The target was the bacterial integron gene cassette protein.

Target sequence: MAEGSDREISVDDSISVEPLDADKVQRIQTFLGLAGLQGAPSLSDAGIFYVRPHDGISLGSSRVESALQHLKTQYHQLRFELLSE

Starting binder: SLEREAERVFKRVQESGPDVTLSEAKRFIELILRIAEREGTPKSRKLADMLEDGLEYVEGLEGKDLYDFLLRLAEYAATMSPSLAKVYKRVVN

Computed backbone of the complex, before any changes:
């Protein structure tokens, strides 16, 4: 299965993993910031979005889990991986 | 005006701190949404879209987490909307 590059396969509007465009990345990063987190898409693995605590913010595990669950609901084709620093 | 209402509600959010209620939070968010939609600029539209997407997350917040979210939201909104920047300055500074 060819992933990560768009080929001219015009079959149906099938579910596929789409690369994140800049607007989606920015929207996710904005939400993360509001939740006291930060993150960026993986440079090597399409569909992975790395998340870490924001500077100066104390995180409870339930708040982090709630934010990640919300993002997974909104962007269910992405994997949000929490990085420990 | 919407701006005056937003100022009053934001001041109440600050006064409440971690005691802020979901009702107060939703009122503040609604006012931000209305101001952003009225402006109709690319930035204010992005703000409105983000808020509409995040409503479910906000409903799961309470206490300090809800309060901190609203403070970050007010600051972010000020960067995206000139009207909300004025609201922010009058309340924070």
């Amino acid at each position: 299965m060819a992933e990560g590059s768009d080929r001219e396969i015009s079959v149906d509007d099938s579910i596929s993993v789409e690369p994140l465009d800049a607007d989606k990345v920015q929207r996710i990063q904005t939400f993360l910031g509001l939740a006291g987190l930060q993150g960026a898409p993986s440079l090597s693995d399409a569909g992975i979005f790395y998340v870490r605590p924001h500077d100066g913010i104390s995180l409870g595990s339930s708040r982090v889990e709630s934010a990640l669950q919300h993002l997974k609901t909104q962007y269910h084709q992405l994997r949000f991986e929490l990085l420990s620093e | 005006s919407l701006e005056r209402e937003a100022e009053r509600v934001f001041k109440r959010v600050q006064e409440s701190g971690p005691d802020v209620t979901l009702s107060e939070a939703k009122r503040f968010i609604e006012l931000i949404l209305r101001i952003a939609e009225r402006e109709g600029t690319p930035k204010s539209r992005k703000l409105a879209d983000m808020l509409e997407d995040g409503l479910e997350y906000v409903e799961g917040l309470e206490g300090k987490d809800l309060y901190d979210f609203l403070l970050r939201l007010a600051e972010y909104a000020a960067t995206m909307s000139p009207s909300l920047a004025k609201v922010y300055k009058r309340v924070v500074n």

All structures, and all verdicts on whether a change helped, hurt or preserved binding, came from computation rather than measurement.

We begin with a candidate carrying Lys46→Arg, Tyr57→His, Asp65→Ser and Tyr76→His, which was predicted to weaken binding greatly. In the starting binder, Tyr57 on helix 3 lay against the target's Phe31, Ala35, Ser66, Ala67 and His70, while Lys46 and Asp65 formed salt bridges with the target's Asp23 and Arg63, and Tyr76 touched its Thr30. No reliable bound structure emerged, so no single mutation could be blamed.

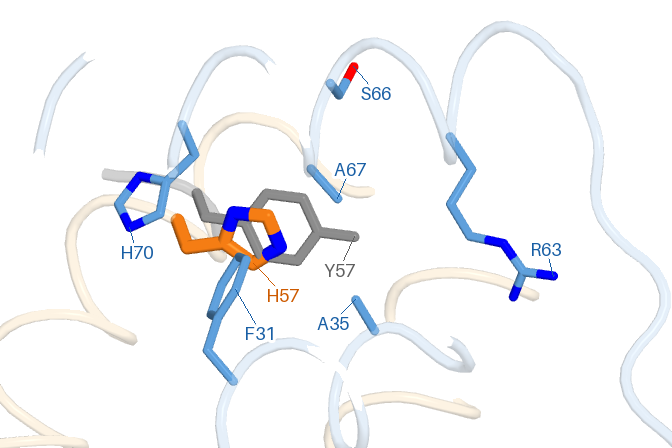
Tyr57→His overlaid on the earlier pose, with the old side chain gray, the new one orange and target residues, including Phe31 and His70, blue. Throughout, dashed lines are the polar contacts of just the one model drawn; the text follows the consensus of the predictions, so the two can differ.

The next candidate, Tyr57→Ser, Asp68→Glu and Arg72→Lys, was expected to reduce affinity sharply. Again the model could not place the binder with confidence. Arg72, on helix 4, had hydrogen-bonded to the backbone of the target's Leu34, whereas Asp68 only grazed the target. Serine was perhaps too small to cover the surface beneath Tyr57.

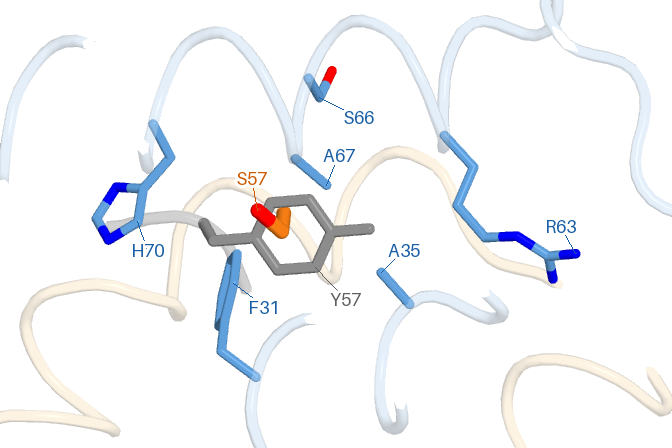
Tyr57→Ser with target residues Phe31, Ala35, Ser66 and His70.

Asp49→Leu, Tyr57→Asn, Asp68→Ser and Arg72→Ile together were predicted to destabilize the complex severely. The binding geometry was unresolved here too. Both aspartates had been marginal, so suspicion fell on the lost ring at 57 and the lost hydrogen-bond donor at 72.

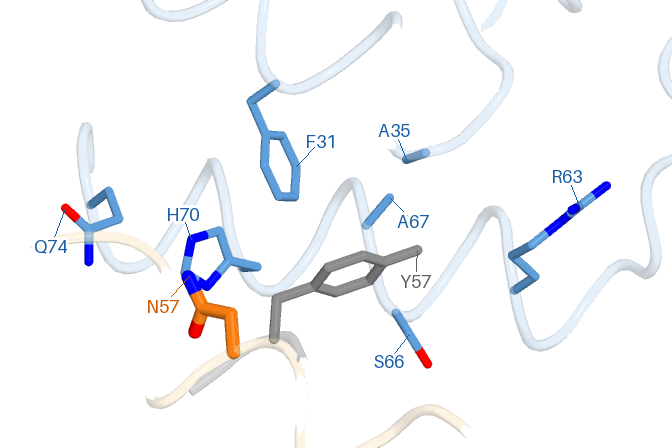
Tyr57→Asn overlaid on the earlier pose, near target residues Phe31, Ala35 and His70.

Then came Ala6→Leu alone, which was predicted to strengthen binding greatly and became the incumbent. Neither side chain at this helix 1 position made lasting contact with the target. Yet the binder's Met50 gained packing against the target's Arg27 and Phe31, and Tyr57 gained a hydrogen bond to the target's Arg63 backbone, although Asp53 lost a backbone hydrogen bond with the target's His70. The larger leucine may have improved the binder's own packing and so adjusted its binding face.

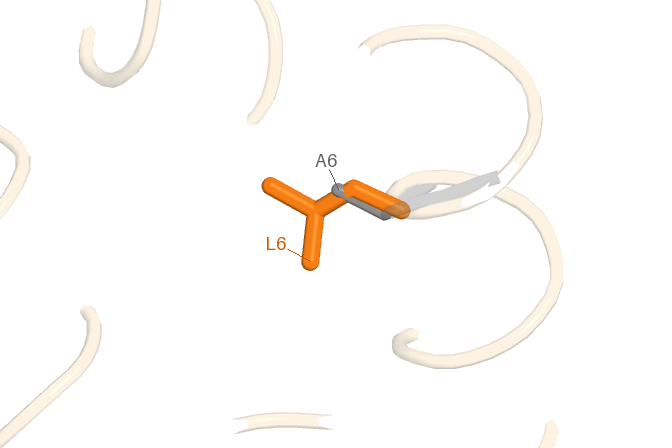
Ala6→Leu, with the old binder overlaid on the new pose and no target residue near enough to draw.

Asp49→Glu, on helix 3, left predicted affinity essentially unchanged and was not kept. The longer side chain turned a glancing contact with the target's Arg27 into a salt bridge. Exposed charge pairs compete with water, which may explain the lack of benefit.

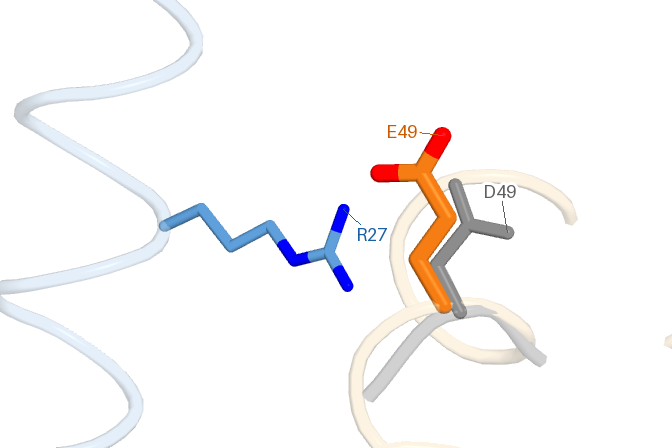
Asp49→Glu beside the target's Arg27.

With Asp53→Trp, Phe69→Met and Arg72→Phe, binding was predicted to weaken drastically. No dependable pose remained to inspect. Tryptophan could not reproduce Asp53's salt bridge with the target's Arg27, and the other mutations altered side chains resting on the target's Leu34. Any of these could have mattered.

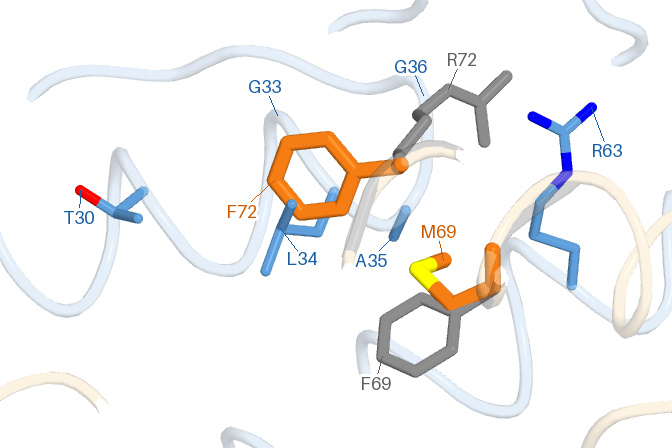
Arg72→Phe and Phe69→Met overlaid on the earlier pose, near target residues Leu34 and Arg63.

Leu61→Trp, in the loop between helices 3 and 4, was expected to reduce affinity steeply. Leucine had leaned against the target's Arg63, but tryptophan gave no convincing complex. As this was the only mutation, the bulky ring probably either crowded the interface or disturbed the loop.

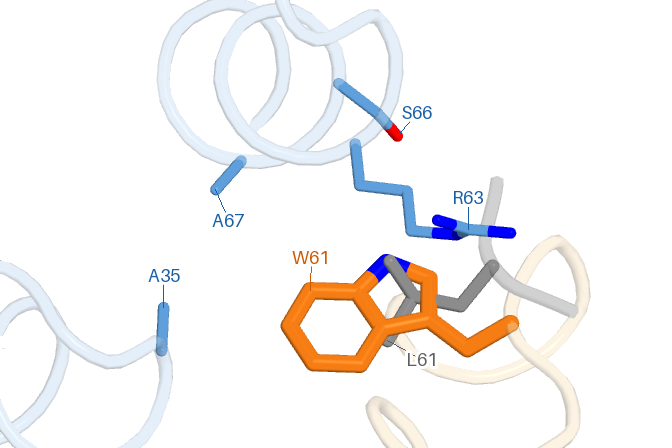
Leu61→Trp near target residues Arg63, Ser66 and Ala67.

A candidate combining Phe69→Ile, Leu73→Met and Tyr76→Phe, all on helix 4, was predicted to destabilize the complex greatly. All the new side chains packed against the target's Leu34, so the local contacts did not explain this. Farther away, the binder's Met50 slipped off the target's Phe31 and Leu34 and reached its Gln26, suggesting a shifted fit.

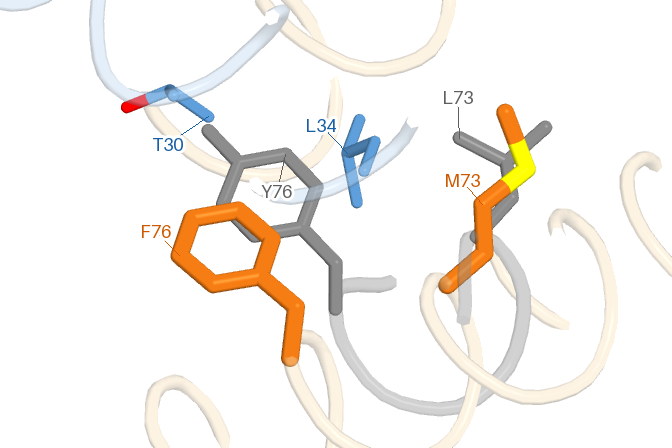
Tyr76→Phe and Leu73→Met with the target's Thr30 and Leu34.

Met50→Ile, Leu51→Ala and Val87→Ile were expected to enhance affinity, and all passed into the new incumbent. Only position 50 touched the target, where isoleucine retained Arg27, Thr30 and Phe31 but gave up Leu34. The binder's Asp49 now packed and hydrogen-bonded with the target's Arg27, and Lys46 bonded to the target's Gln26. A compact, branched side chain may have let helix 3 settle better, though the internal changes could equally have contributed.

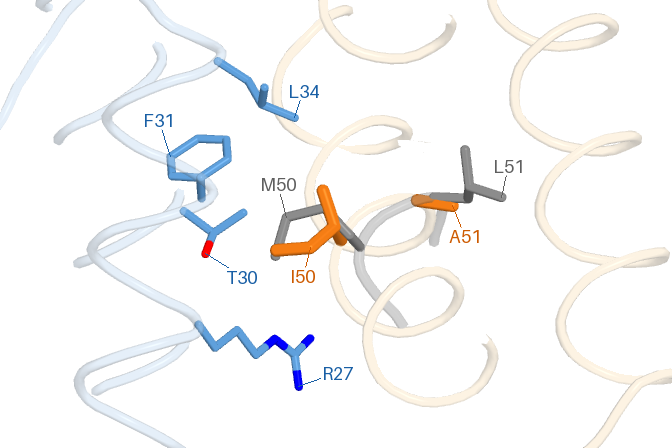
Met50→Ile and Leu51→Ala with target residues Arg27, Thr30, Phe31 and Leu34.

Next, Ile50→Met, Leu61→Lys and Leu73→Phe were predicted to weaken binding substantially. Methionine recovered the target's Leu34 and lysine hydrogen-bonded to its Ser66, but phenylalanine scarcely reached Leu34. The binder's Asp49 lost its backbone hydrogen bond with the target's Arg27, and Asp53 lost contacts with the target's Phe31 and His70. Those losses along helix 3 apparently outweighed the gains.

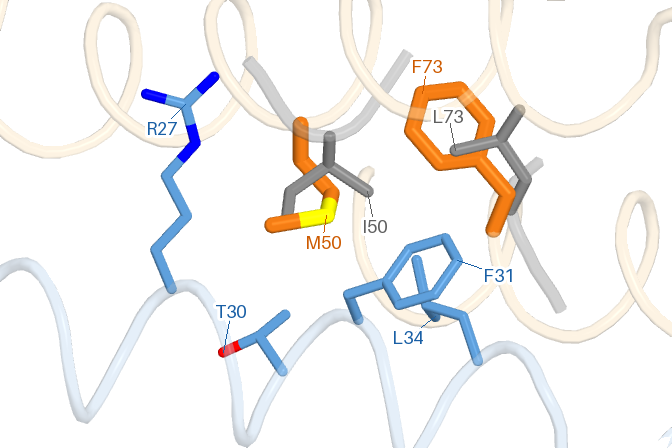
Ile50→Met and Leu73→Phe with target residues Thr30, Phe31 and Leu34.

For Glu15→Asn, the expected affinity hardly moved, and the incumbent stayed. This helix 1 position lay away from the target. New contacts elsewhere, from the binder's Leu61 and Asp65 to the target's Arg63 and Ser62 respectively, brought no evident advantage.

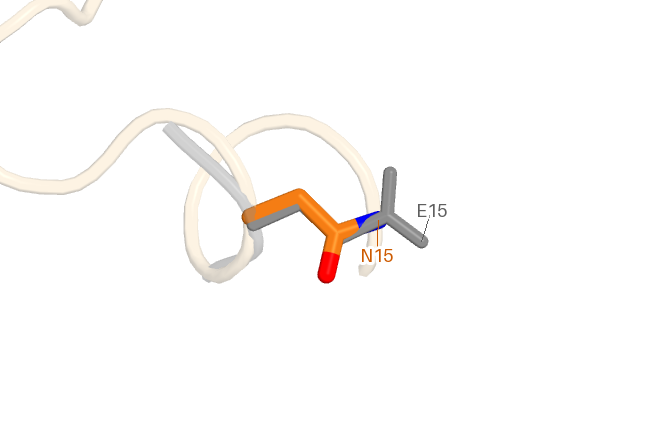
Glu15→Asn, with no target residue close enough to show.

Asp49→Ser, Leu61→Ala, Arg72→Asn and Leu73→His were predicted to destabilize the complex. Asn72 and His73 preserved the contacts with the target's Leu34. Serine, however, forfeited the salt bridge Asp49 had by then formed with the target's Arg27, and the binder's Tyr57 let go of the target's Arg63. Both were plausible costs.

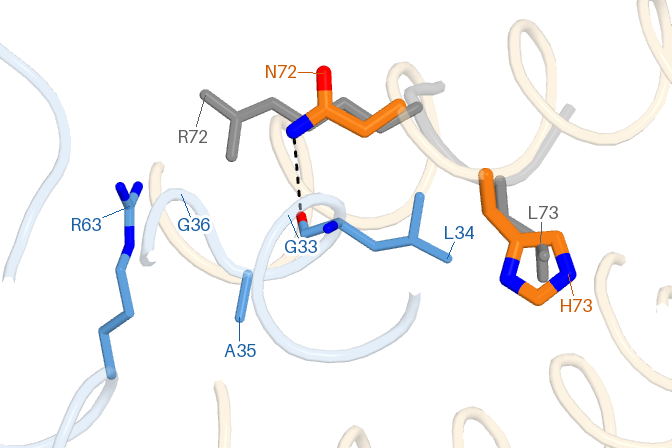
Arg72→Asn and Leu73→His near target residues Leu34 and Arg63.

Binding was predicted to strengthen with Arg4→Lys, Tyr57→His, Arg72→Lys and Asn93→Gln, and this candidate became the incumbent. His57 kept tyrosine's packing and exchanged the hydrogen bond to the target's Arg63 backbone for bonds with its Ser66 and the backbone of its Ala67. A smaller, polar ring seemed to suit this partly polar surface. Lys72 still lay on the target's Leu34, without the hydrogen bond but also without crowding the target's positive Arg63. Positions 4 and 93 made no lasting contact. Notice that His57 and Lys72 had each appeared in rejected candidates, with different companions and before the other accepted changes.

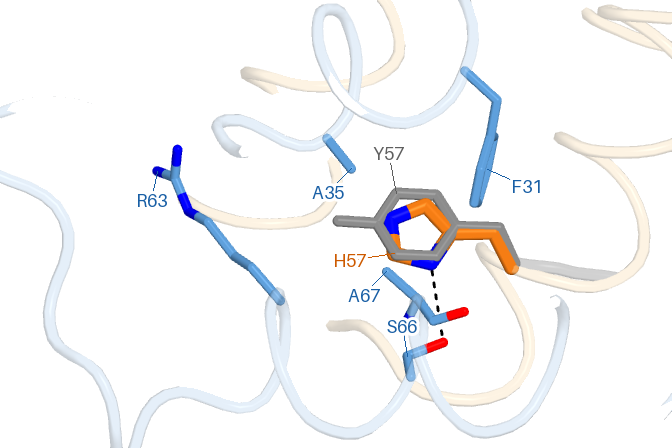
Tyr57→His among target residues Phe31, Ala35, Arg63, Ser66 and Ala67.

Glu52→Leu, Glu56→Gln, His57→Met and Asp65→Gln were expected to reduce affinity. Contacts at 52 and 56 were unchanged. Methionine packed where histidine had, but could not supply its side-chain hydrogen bonds, and Gln65 lost the salt bridge with the target's Arg63. Packing alone was apparently a poor substitute.

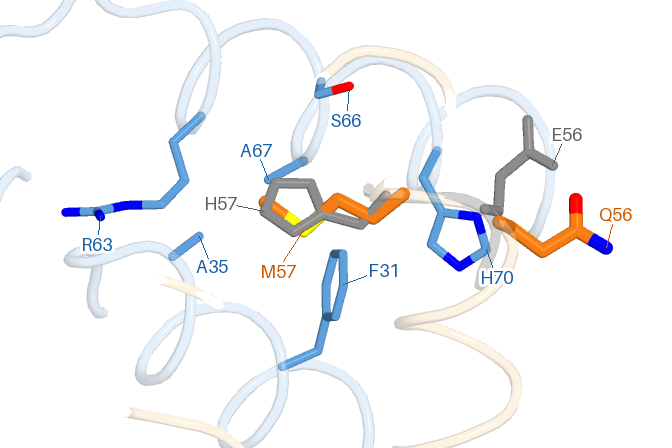
His57→Met and Glu56→Gln with target residues Phe31, Ser66, Ala67 and His70.

Glu56→Met on its own was predicted to preserve binding at about the same level, leaving the incumbent in place. Both side chains rested against the target's His70, which suggested that the charge at this helix 3 position mattered little.

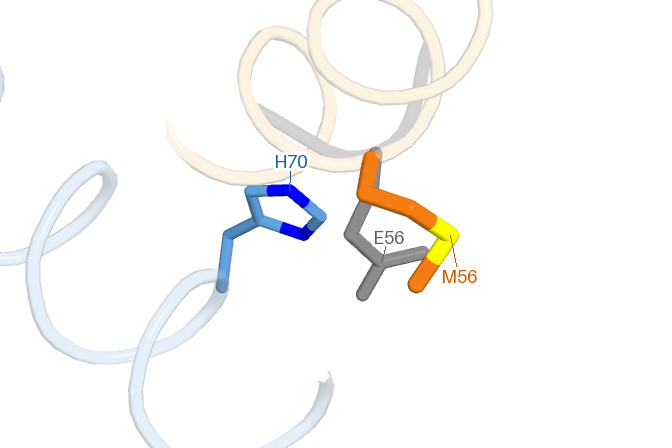
Glu56→Met beside the target's His70.

A large reduction in affinity was expected from Asp49→Asn, Glu56→Ala and Phe69→Met. Neutral asparagine lost the salt bridge with the target's Arg27, Ala56 barely reached the target's His70, and Met69 only brushed its Leu34. The binder's Ile50 also came away from the target's Phe31, so the interface seemed to loosen broadly.

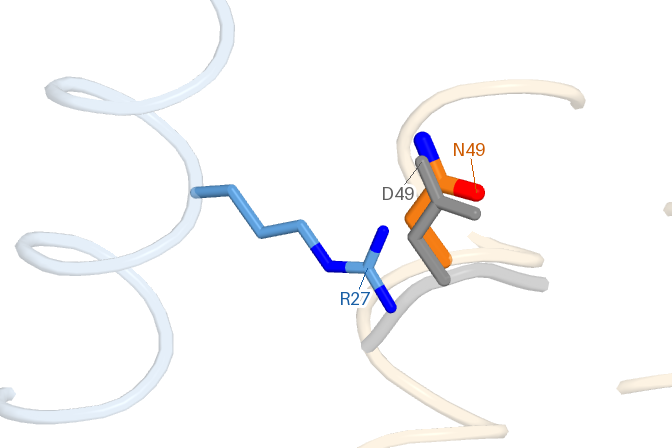
Asp49→Asn beside the target's Arg27.

Glu52→Arg, Asp53→Val and Leu61→Tyr were predicted to destabilize the complex severely. No trustworthy pose was found. Asp53 had paired with the target's Arg27 and hydrogen-bonded to its His70, and valine's side chain could do neither. Arginine also added positive charge near that Arg27, while tyrosine put a large ring into the loop, so the cause remained uncertain.

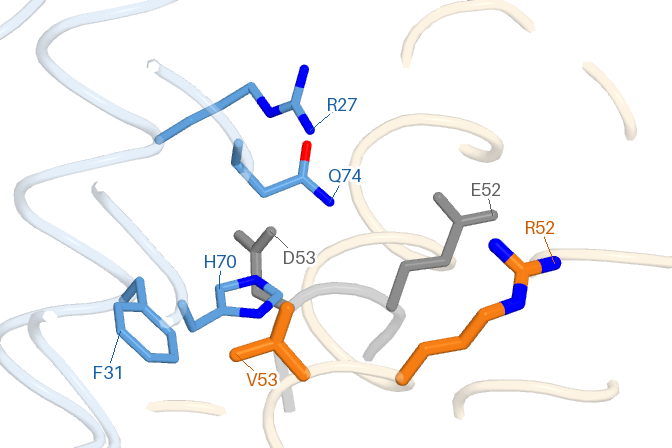
Asp53→Val and Glu52→Arg near target residues Arg27, Phe31 and His70.

The best design overall therefore carried Arg4→Lys, Ala6→Leu, Met50→Ile, Leu51→Ala, Tyr57→His, Arg72→Lys, Val87→Ile and Asn93→Gln. It was predicted to bind far more strongly than the starting binder, through a confidently modelled interface.

Final binder: SLEKELERVFKRVQESGPDVTLSEAKRFIELILRIAEREGTPKSRKLADIAEDGLEHVEGLEGKDLYDFLLKLAEYAATMSPSLAKIYKRVVQ

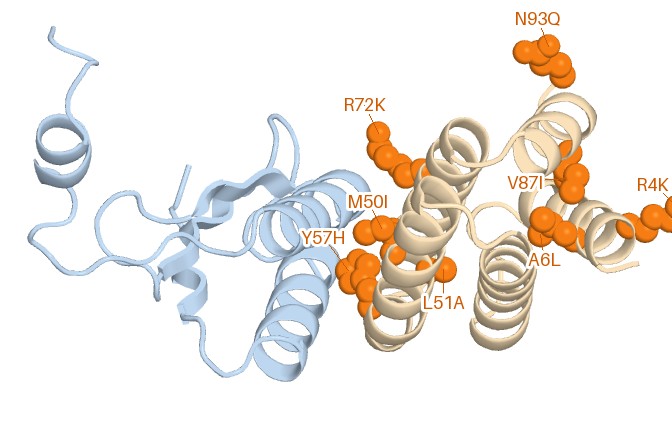
The final complex, with the target pale blue, the binder pale orange and side chains that differed from the start as orange spheres.

So what did this target want? The predictions favored hydrophobic cover for its Thr30, Phe31 and Leu34, supplied by the binder's Ile50, Phe69 and Tyr76 and the long chain of Lys72. They favored acidic partners for its arginines, with Asp49 and Asp53 facing Arg27, and Asp65 and Asp68 facing Arg63. At binder position 57, the best design used a ring that could both pack against the target's Phe31 and hydrogen-bond with its Ser66 and Ala67. Position 56 accepted a long side chain, charged or not, and leucine at 6 gave a large predicted gain from outside the interface.

The predictions argued most directly against tryptophan at 61. They also disfavored candidates that removed the acid at 49, 53 or 65, put serine or asparagine at 57, or replaced Phe69 or Leu73, though those mutations were only ever tested alongside others.